An isoleucine on a loop sits at the center of this binding site on the anaerobic ribonucleoside-triphosphate reductase-activating protein of Escherichia coli O157:H7. The design facing it is a helical minibinder of 78 residues. Every structure here is predicted, and effects on binding come from scoring those modelled interfaces, with nothing measured.

Target sequence: MNYHQYYPVDIVNGPGTRCTLFVSGCVHECPGCYNKSTWRVNSGQPFTKAMEDQIINDLNDTRIKRQGISLSGGDPLHPQNVPDILKLVQRIRAECPGKDIWVWTGYKLDELNAAQMQVVDLINVLVDGKFVQDLKDPSLIWRGSSNQVVHHLR

Starting binder: QLELYREAVNEFAELMKELGMEPFVEVFLELMEIYDAEIVRALKESFARQVDRTGMLTEEEKKILLRKIDKIIEDALQ

A model of the two together, with the target as the first chain:
């Protein structure tokens, strides 16, 4: 998969101090979506082993304690992203004990396929649903429109 | 120099409250206790992205936010 940006220190895309990864690729193409530049799966830069290793090292940093990782951008659950996202999430569970995993997706939880659910089965929070411009509410925390739901899965 | 850093951090926290970012103030203050310019630079990059992504601030408000975080960086280097 590709990604647009990695933020090793972030406090606004989920609770606590986080590592935040903005992946490329989105099939939703929502009107008014803030992340339009991330819609193309071939946009951004390659998600390399070195990038994955950096995320693991940052999550285990004892000086800057992260609560966890936020996966957003385009759609981490885009079918072309799922293999790499699953591998990353599995590695975090194995090598980063006690760190949470938050995922934003334009899909709804009840429409996810088996491969996407393998990712969901390993994460703490899923924020599901497309951004809907007519339902935009700047007062909402961690979601942009009132149709989106924060699912605390584990 | 630590006094100037702490004053700049507190001014930024008050700005965050004024701009509707109050839910993030406690985490911000906790992170700034590390007193490290590289941490503040990293945080600036995520704030710049978040401001653009949400459209929550005018261009002038964004300029003010980013200038205040630059002051924290300057004070952390000294």
């Amino acid at each position: 998969m590709n990604y647009h940006q990695y933020y090793p220190v972030d406090i606004v895309n989920g609770p606590g101090t986080r590592c935040t990864l903005f992946v490329s690729g989105c099939v939703h193409e929502c009107p008014g979506c803030y992340n339009k530049s991330t819609w193309r799966v071939n946009s951004g830069q390659p998600f390399t082993k070195a990038m994955e290793d950096q995320i693991i090292n940052d999550l285990n940093d004892t000086r800057i304690k992260r609560q966890g990782i936020s996966l957003s951008g385009g759609d981490p659950l885009h079918p072309q992203n799922v293999p790499d996202i699953l591998k990353l999430v599995q590695r975090i569970r194995a090598e980063c004990p006690g760190k949470d995993i938050w995922v934003w997706t334009g899909y709804k939880l009840d429409e996810l396929n088996a491969a996407q659910m393998q990712v969901v089965d390993l994460i703490n929070v899923l924020v599901d649903g497309k951004f809907v411009q007519d339902l935009k509410d700047p007062s909402l925390i961690w979601r942009g429109s009132s149709n989106q739901v924060v699912h605390h899965l584990r | 120099q630590l006094e100037l850093y702490r004053e700049a951090v507190n001014e930024f926290a008050e700005l965050m409250k004024e701009l509707g970012m109050e839910p993030f103030v406690e985490v911000f203050l906790e992170l700034m206790e590390i007193y490290d310019a590289e941490i503040v630079r990293a945080l600036k990059e995520s704030f710049a992205r978040q401001v653009d992504r949400t459209g929550m601030l005018t261009e002038e408000e964004k300029k003010i936010l980013l200038r205040k975080i630059d002051k924290i960086i300057e004070d952390a280097l000294q």

That isoleucine is the target's I11, surrounded at the start by F24, V27 and F28 from binder helix 2 and L43 and F47 from helix 3. Helix 3 also runs past the target's Y7, F22 and Y34, while D36, in the loop between these helices, forms a salt bridge with the target's R63. Each mutant below is an edited binder, built on and compared with the current lead, the best design up to that point.

## Mutant 1: position 31

What does L31→Q, in helix 2, do to the starting design?

Prediction: Computed binding goes down, and L31 stays. Leucine lies against the target's V9 and T17. Glutamine keeps T17 and hydrogen-bonds to it but loses V9, and the binder shifts, taking its F28 off the target's I11. The new bond apparently cannot repay the disturbed nonpolar packing.

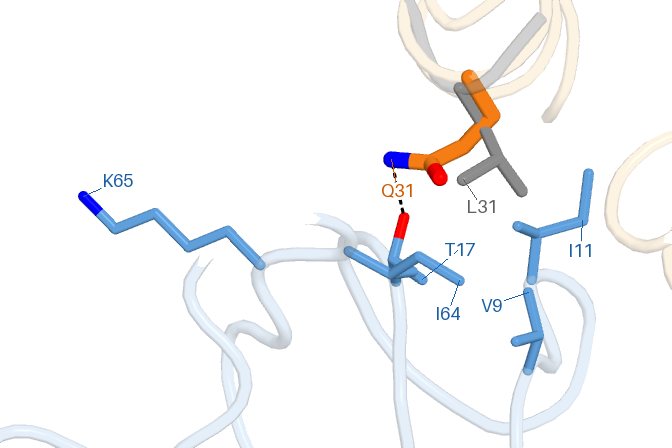
L31→Q, with the old side chain in gray, the new one in orange, and target residues V9, I11, T17, I64 and K65 in blue. Dashes in these pictures mark polar contacts in a single prediction; the discussion ignores those that don't recur across predictions.

## Mutant 2: position 49

How does R49→H fare in helix 3?

Prediction: It is superior by the score and becomes the current lead. Histidine rests on the target's Y7 and F22, as arginine does, and adds a hydrogen bond to Y7. A compact ring may suit these aromatic strand residues better than a long, flexible, charged chain.

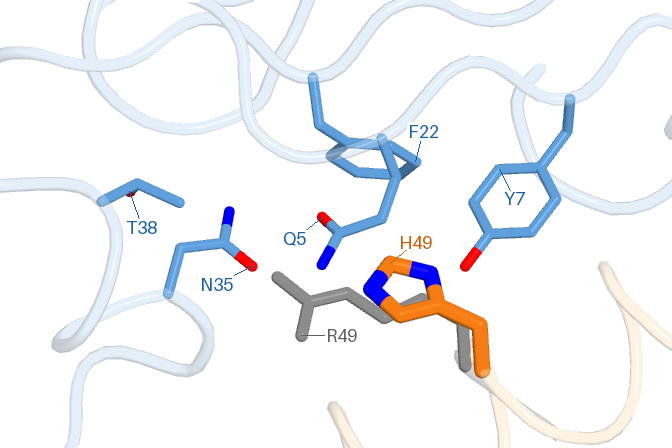
R49→H beside the target's Q5, Y7, F22, N35 and T38.

## Mutant 3: position 12

What follows from F12→Q in helix 1?

Prediction: The edit is computed to be unfavorable and is dropped. Neither residue has a steady contact with the target, yet the interface changes: binder S46, for example, loses its hydrogen bond to the backbone of target V9. Phenylalanine may help hold the binder's helices in place, which would make the effect indirect.

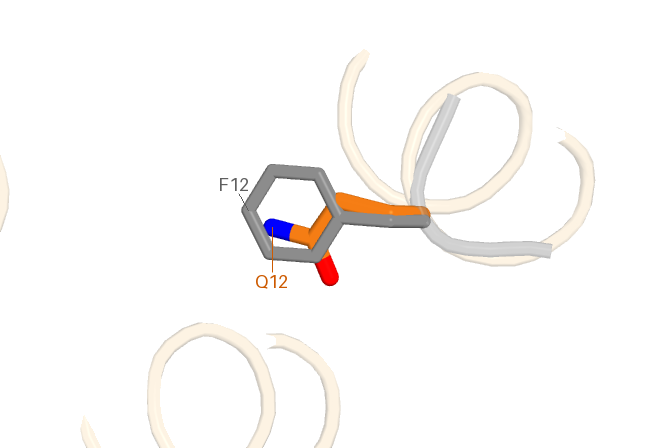
F12→Q, with no target residue near enough to be drawn.

## Mutant 4: position 34

What happens with I34→A in helix 2?

Prediction: Predicted affinity falls, so I34 is kept. Isoleucine reaches the target's R63 and I64, whereas alanine holds on to neither. Losing that packing is the likely cost in this design.

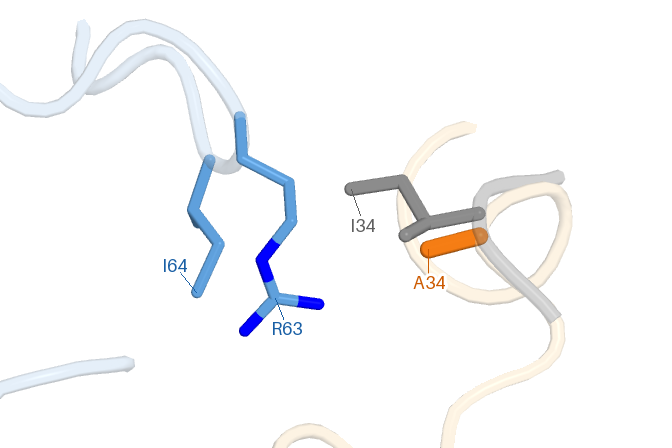
I34→A next to the target's R63 and I64.

## Mutant 5: position 50

How does Q50→H, in helix 3, compare?

Prediction: Computed binding goes up, and H50 joins H49 in the current lead. Both glutamine and histidine touch the target's V12. The gains appear elsewhere, with binder F24 reaching target I141 and binder H49 reaching target Q5, so the ring may help by subtly changing how the helices sit.

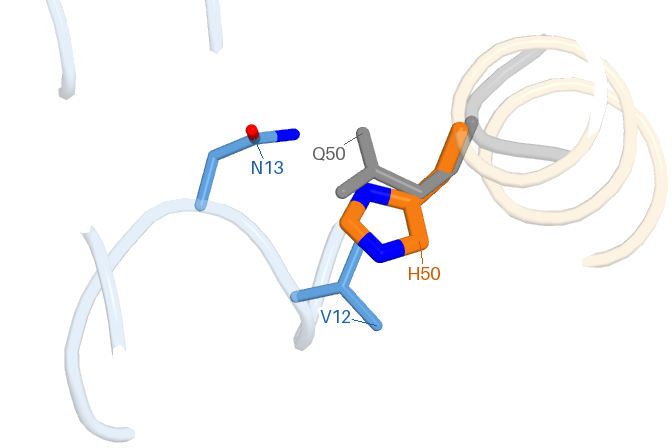
Q50→H with the target's V12 and N13.

## Mutant 6: positions 27 and 34

What do V27→T and I34→V do together in helix 2?

Prediction: The pair is predicted to be tolerated, with no gain, and is not carried forward. Threonine preserves valine's contacts with the target's I11 and G16. The shorter side chain at binder position 34 still meets target I64 but no longer R63.

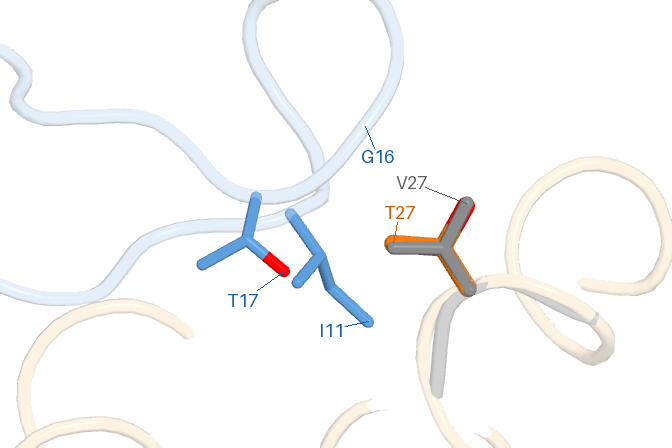
V27→T, one edit of the pair, near the target's I11, G16 and T17.

## Mutant 7: position 27

What about V27→T alone?

Prediction: Predicted affinity is about the same, and the current lead keeps V27. Threonine again lies on the target's I11 and G16. It has nearly the size and branched shape of valine, which suggests that shape matters more here than being wholly nonpolar.

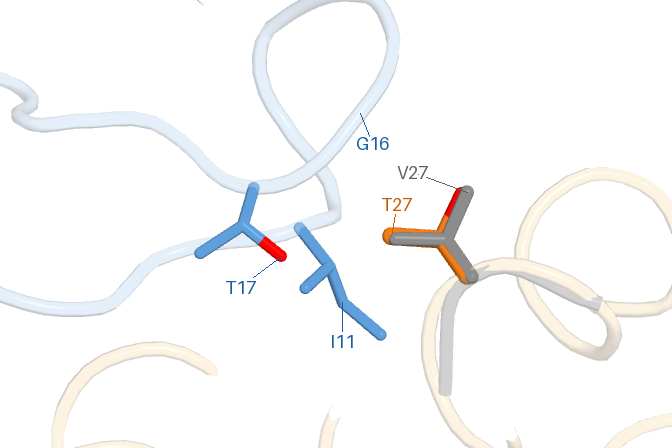
V27→T facing the target's I11, G16 and T17.

## Mutant 8: position 53

What comes of reversing a charge in helix 3 with R53→E?

Prediction: Computed binding holds level, and R53 remains. Arginine hydrogen-bonds to the target's N13 and lies along F22, Y34 and N35. Glutamate gives up N13 and F22, keeps the others, and hydrogen-bonds to N35. Asparagine can both donate and accept hydrogen bonds, which may let this patch accommodate either charge.

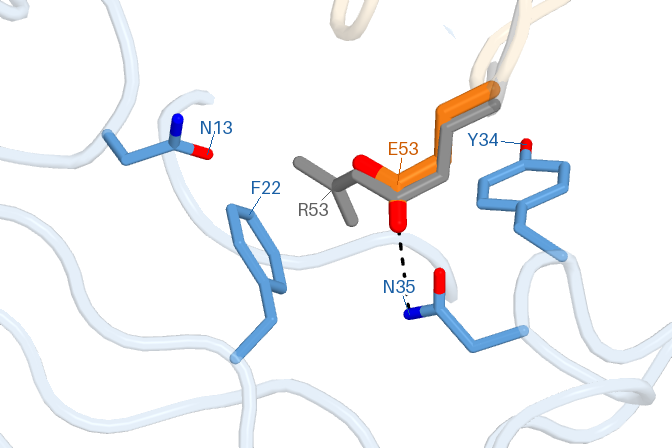
R53→E among the target's N13, F22, Y34 and N35.

## Mutant 9: positions 39 and 49

How does helix 3 take I39→F combined with H49→Q?

Prediction: Predicted affinity falls steeply, and both edits are discarded. Phenylalanine keeps isoleucine's contact with target I64 and adds V9, but binder I34 loses the target's R63 and I64. Glutamine retains the target's Y7 and F22 while losing Q5. Crowding at one position and removal of a ring at the other could both contribute, and this mutant cannot separate them.

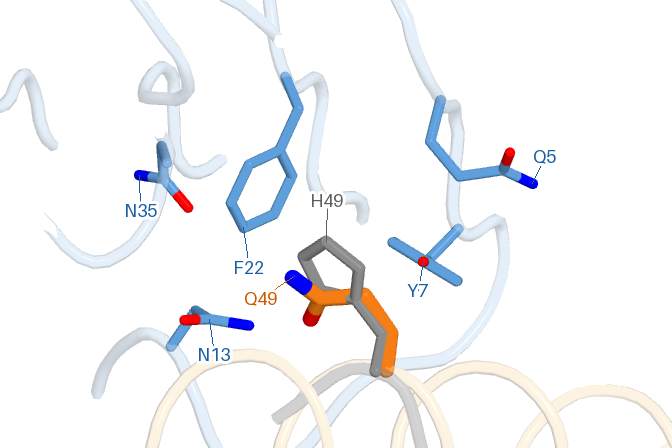
H49→Q, one of the two edits, with the target's Q5, Y7, N13, F22 and N35.

## Mutant 10: positions 45 and 50

What is the effect of E45→M with H50→L, both in helix 3?

Prediction: The mutant is inferior by the score and is set aside. Methionine takes over glutamate's contact with target Y7, and leucine takes over histidine's with target V12, so neither greasier side chain finds a new partner. The contacts with target I141 and Q5 that arrived with H50 disappear, although the decline cannot be assigned to either edit alone.

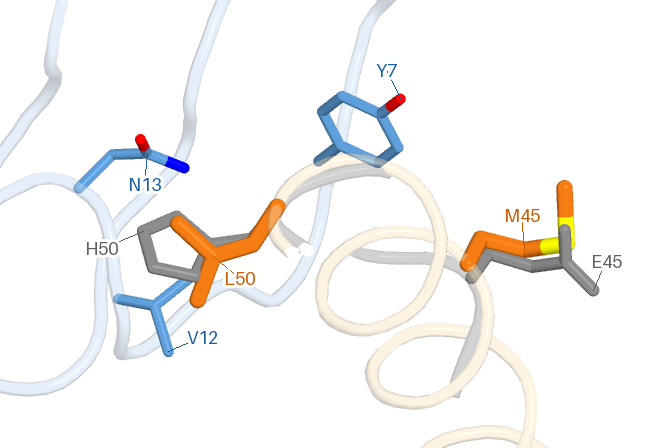
E45→M and H50→L near the target's Y7, V12 and N13.

## Mutant 11: position 50

What does a larger ring do in H50→W?

Prediction: It is predicted to be tolerated but no better, so H50 stays. Tryptophan sits on the target's V12, as histidine does. Binder F24 and H49 again lose target I141 and Q5, this time at no evident cost, so those contacts alone do not explain the preferences at this position.

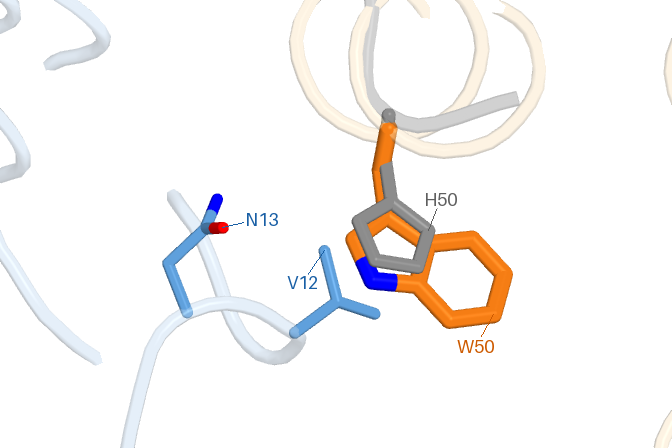
H50→W beside the target's V12 and N13.

## Mutant 12: positions 27 and 43

How do V27→R in helix 2 and L43→F in helix 3 fare together?

Prediction: They are predicted to be severely damaging, and neither is kept. Arginine retains the target's I11 and G16 and adds hydrogen bonds to the backbone of I11 and G14. Phenylalanine keeps target I11 but loses leucine's contact with V9. Meanwhile, binder F24 and F28 both come off I11. Extra bulk from either edit or both probably pries open the nonpolar cluster, outweighing the new bonds.

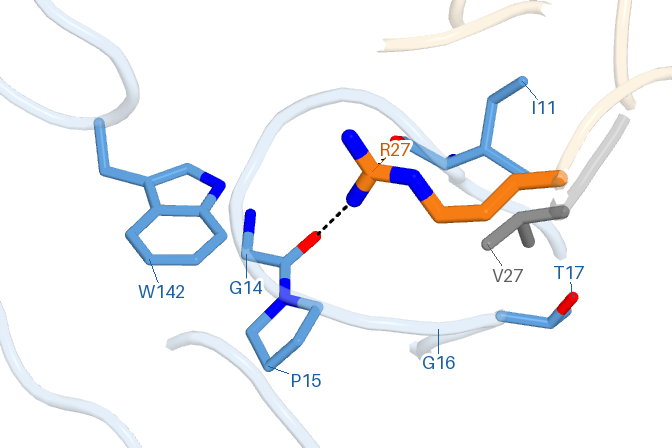
V27→R, one edit of the pair, with the target's I11, G14, P15, G16, T17 and W142.

## Mutant 13: position 54

Where does T54→I, in helix 3, leave the design?

Prediction: It is about level by the score, and T54 is retained. Either side chain rests against the target's Y34. Isoleucine's additional nonpolar surface reaches nothing new, which may be why it earns nothing.

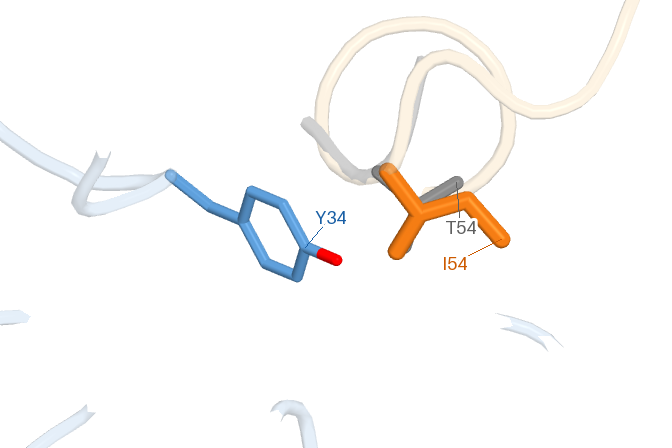
T54→I against the target's Y34.

## Mutant 14: position 27

What does V27→S do in helix 2?

Prediction: Computed binding goes down slightly, leaving V27 in place. Serine still touches the target's I11 and G16, but binder F24 loses target I11 and I141, and binder L31 loses target T17. Since threonine is tolerated, the missing methyl branch is a likelier cause than the hydroxyl group.

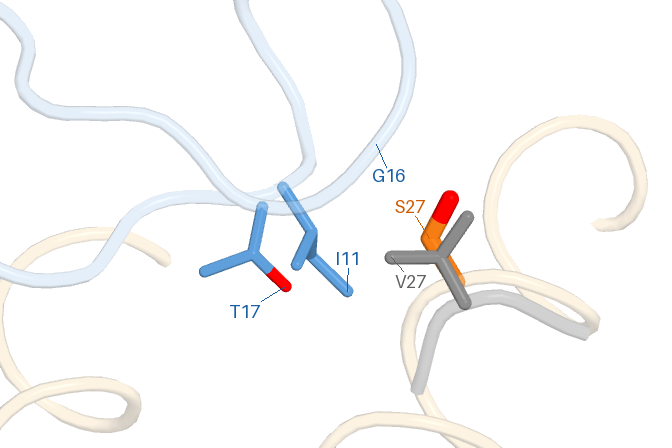
V27→S near the target's I11, G16 and T17.

## Mutant 15: positions 24 and 42

What results from F24→Y in helix 2 together with A42→L in helix 3?

Prediction: Predicted affinity rises slightly, and both edits enter the current lead. Tyrosine keeps a ring on the target's I11 and V12, though it gives up I141. Leucine extends alanine's contact with target V9 to include P8. Wider coverage of this loop is a plausible reason for the gain, but neither edit is tested alone.

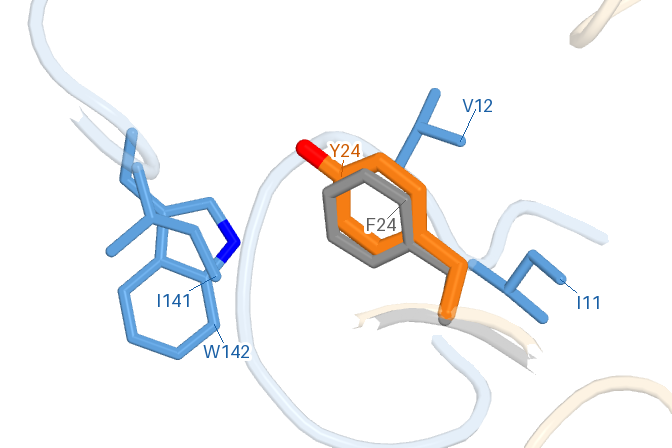
F24→Y, one of the two edits, with the target's I11, V12, I141 and W142.

## Mutant 16: position 49

How does exchanging rings with H49→F turn out?

Prediction: The edit is computed to be neutral, and H49 stays. Phenylalanine meets the same target residues, Q5, Y7 and F22. Its side chain lacks histidine's hydrogen-bonding groups, so the earlier advantage over arginine probably owes more to the flat ring than to the bond with Y7.

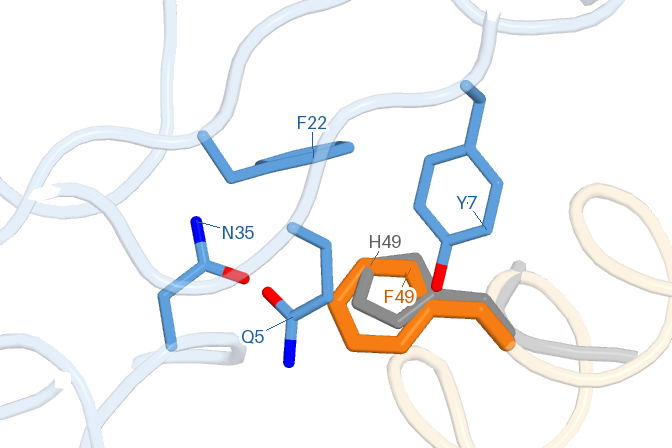
H49→F beside the target's Q5, Y7, F22 and N35.

## Mutant 17: position 34

What happens when I34→A is repeated on the current lead?

Prediction: This time predicted affinity hardly moves, and I34 is kept. Alanine again forfeits the target's R63 and I64. These contacts do not explain the difference from mutant 4, though the edits adopted since may make the design less reliant on this patch.

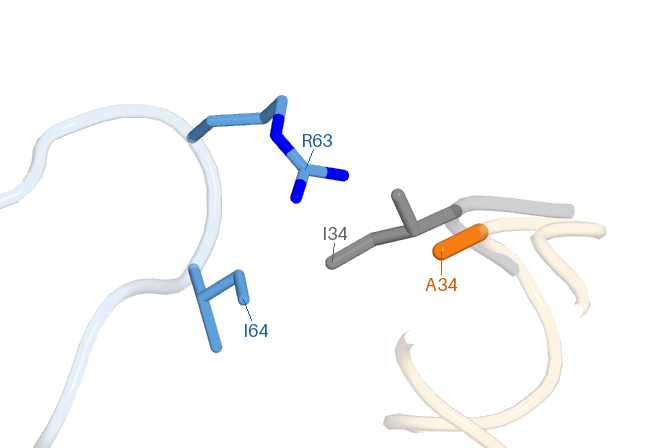
I34→A with the target's R63 and I64.

## Mutant 18: position 39

What does I39→F do on its own?

Prediction: It is computed to be unfavorable, so I39 remains. Phenylalanine keeps the target's I64 and adds R63, so lost contacts are not the explanation. The rigid ring may simply fit less comfortably than isoleucine. The decline is milder than in mutant 9, hinting that H49→Q contributes there, although the two mutants are built on different leads.

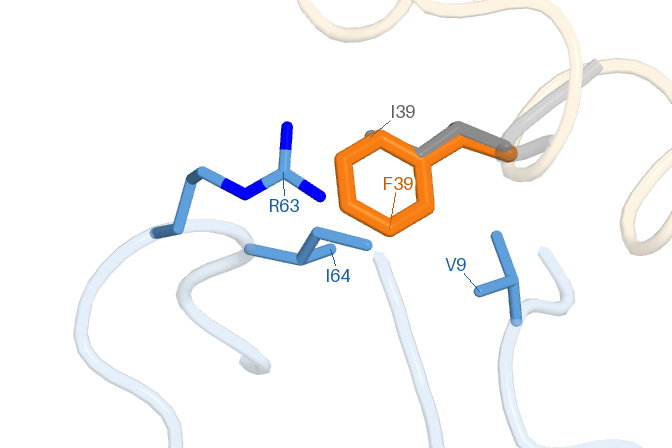
I39→F near the target's V9, R63 and I64.

## Mutant 19: position 42

How does helix 3 respond to L42→E?

Prediction: Computed binding is essentially unchanged, and L42 stays. Glutamate covers the target's P8 and V9 as leucine does, presumably with the carbon portion of its side chain. Binder S46 moves its hydrogen bond from the target's V9 backbone to D10, and binder R53 switches from target N13 to N35. Position 42 does not appear to require a nonpolar residue.

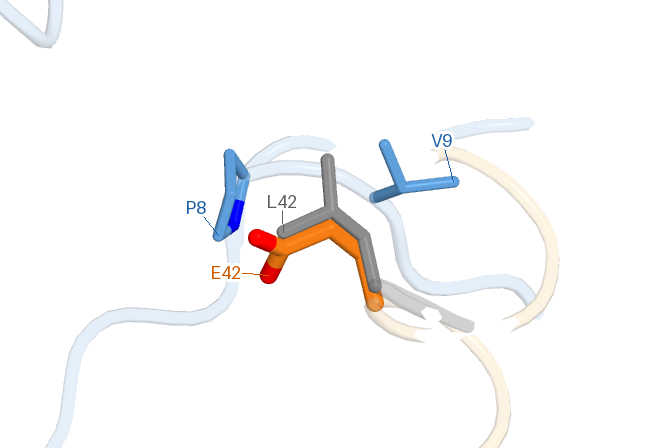
L42→E alongside the target's P8 and V9.

## What does this target want from a binder?

The best design overall is mutant 15, which carries F24→Y, A42→L, R49→H and Q50→H. It is far superior to the start by the score, and its interface is predicted with confidence.

Final binder: QLELYREAVNEFAELMKELGMEPYVEVFLELMEIYDAEIVRLLKESFAHHVDRTGMLTEEEKKILLRKIDKIIEDALQ

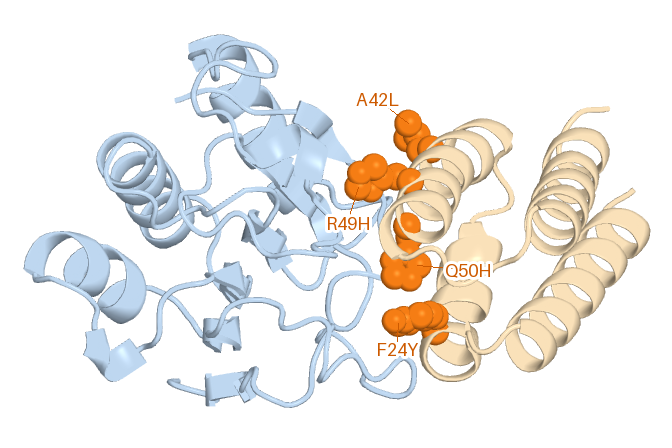
The whole final complex, with the target in pale blue, the binder in pale orange, and the side chains that differ from the start as orange spheres.

The predictions favor a close-fitting, largely nonpolar cradle for the target's V9, I11 and V12, built from binder Y24, V27, F28, L43 and F47. Position 27 does best with a small branched side chain, valine or threonine. Leucine is preferred to glutamine at binder position 31, and phenylalanine to glutamine at 12, even though neither steadily touches the target in the final model.

Along helix 3, the predictions favor rings: histidine or phenylalanine at 49 against the target's Y7 and F22, and histidine or tryptophan at 50 against its V12. Binder positions 42, 53 and 54 are more permissive, accepting glutamate at the first two and isoleucine at the third. The target's R63 and I64 are met by binder I34, D36 and I39. Isoleucine is favored over phenylalanine at 39, while the value of I34 depends on the rest of the design.

The changes to avoid, by these predictions, are adding bulk at binder positions 27 and 43 together, pairing methionine at 45 with leucine at 50, and gaining a hydrogen bond at the expense of the packing around the target's I11.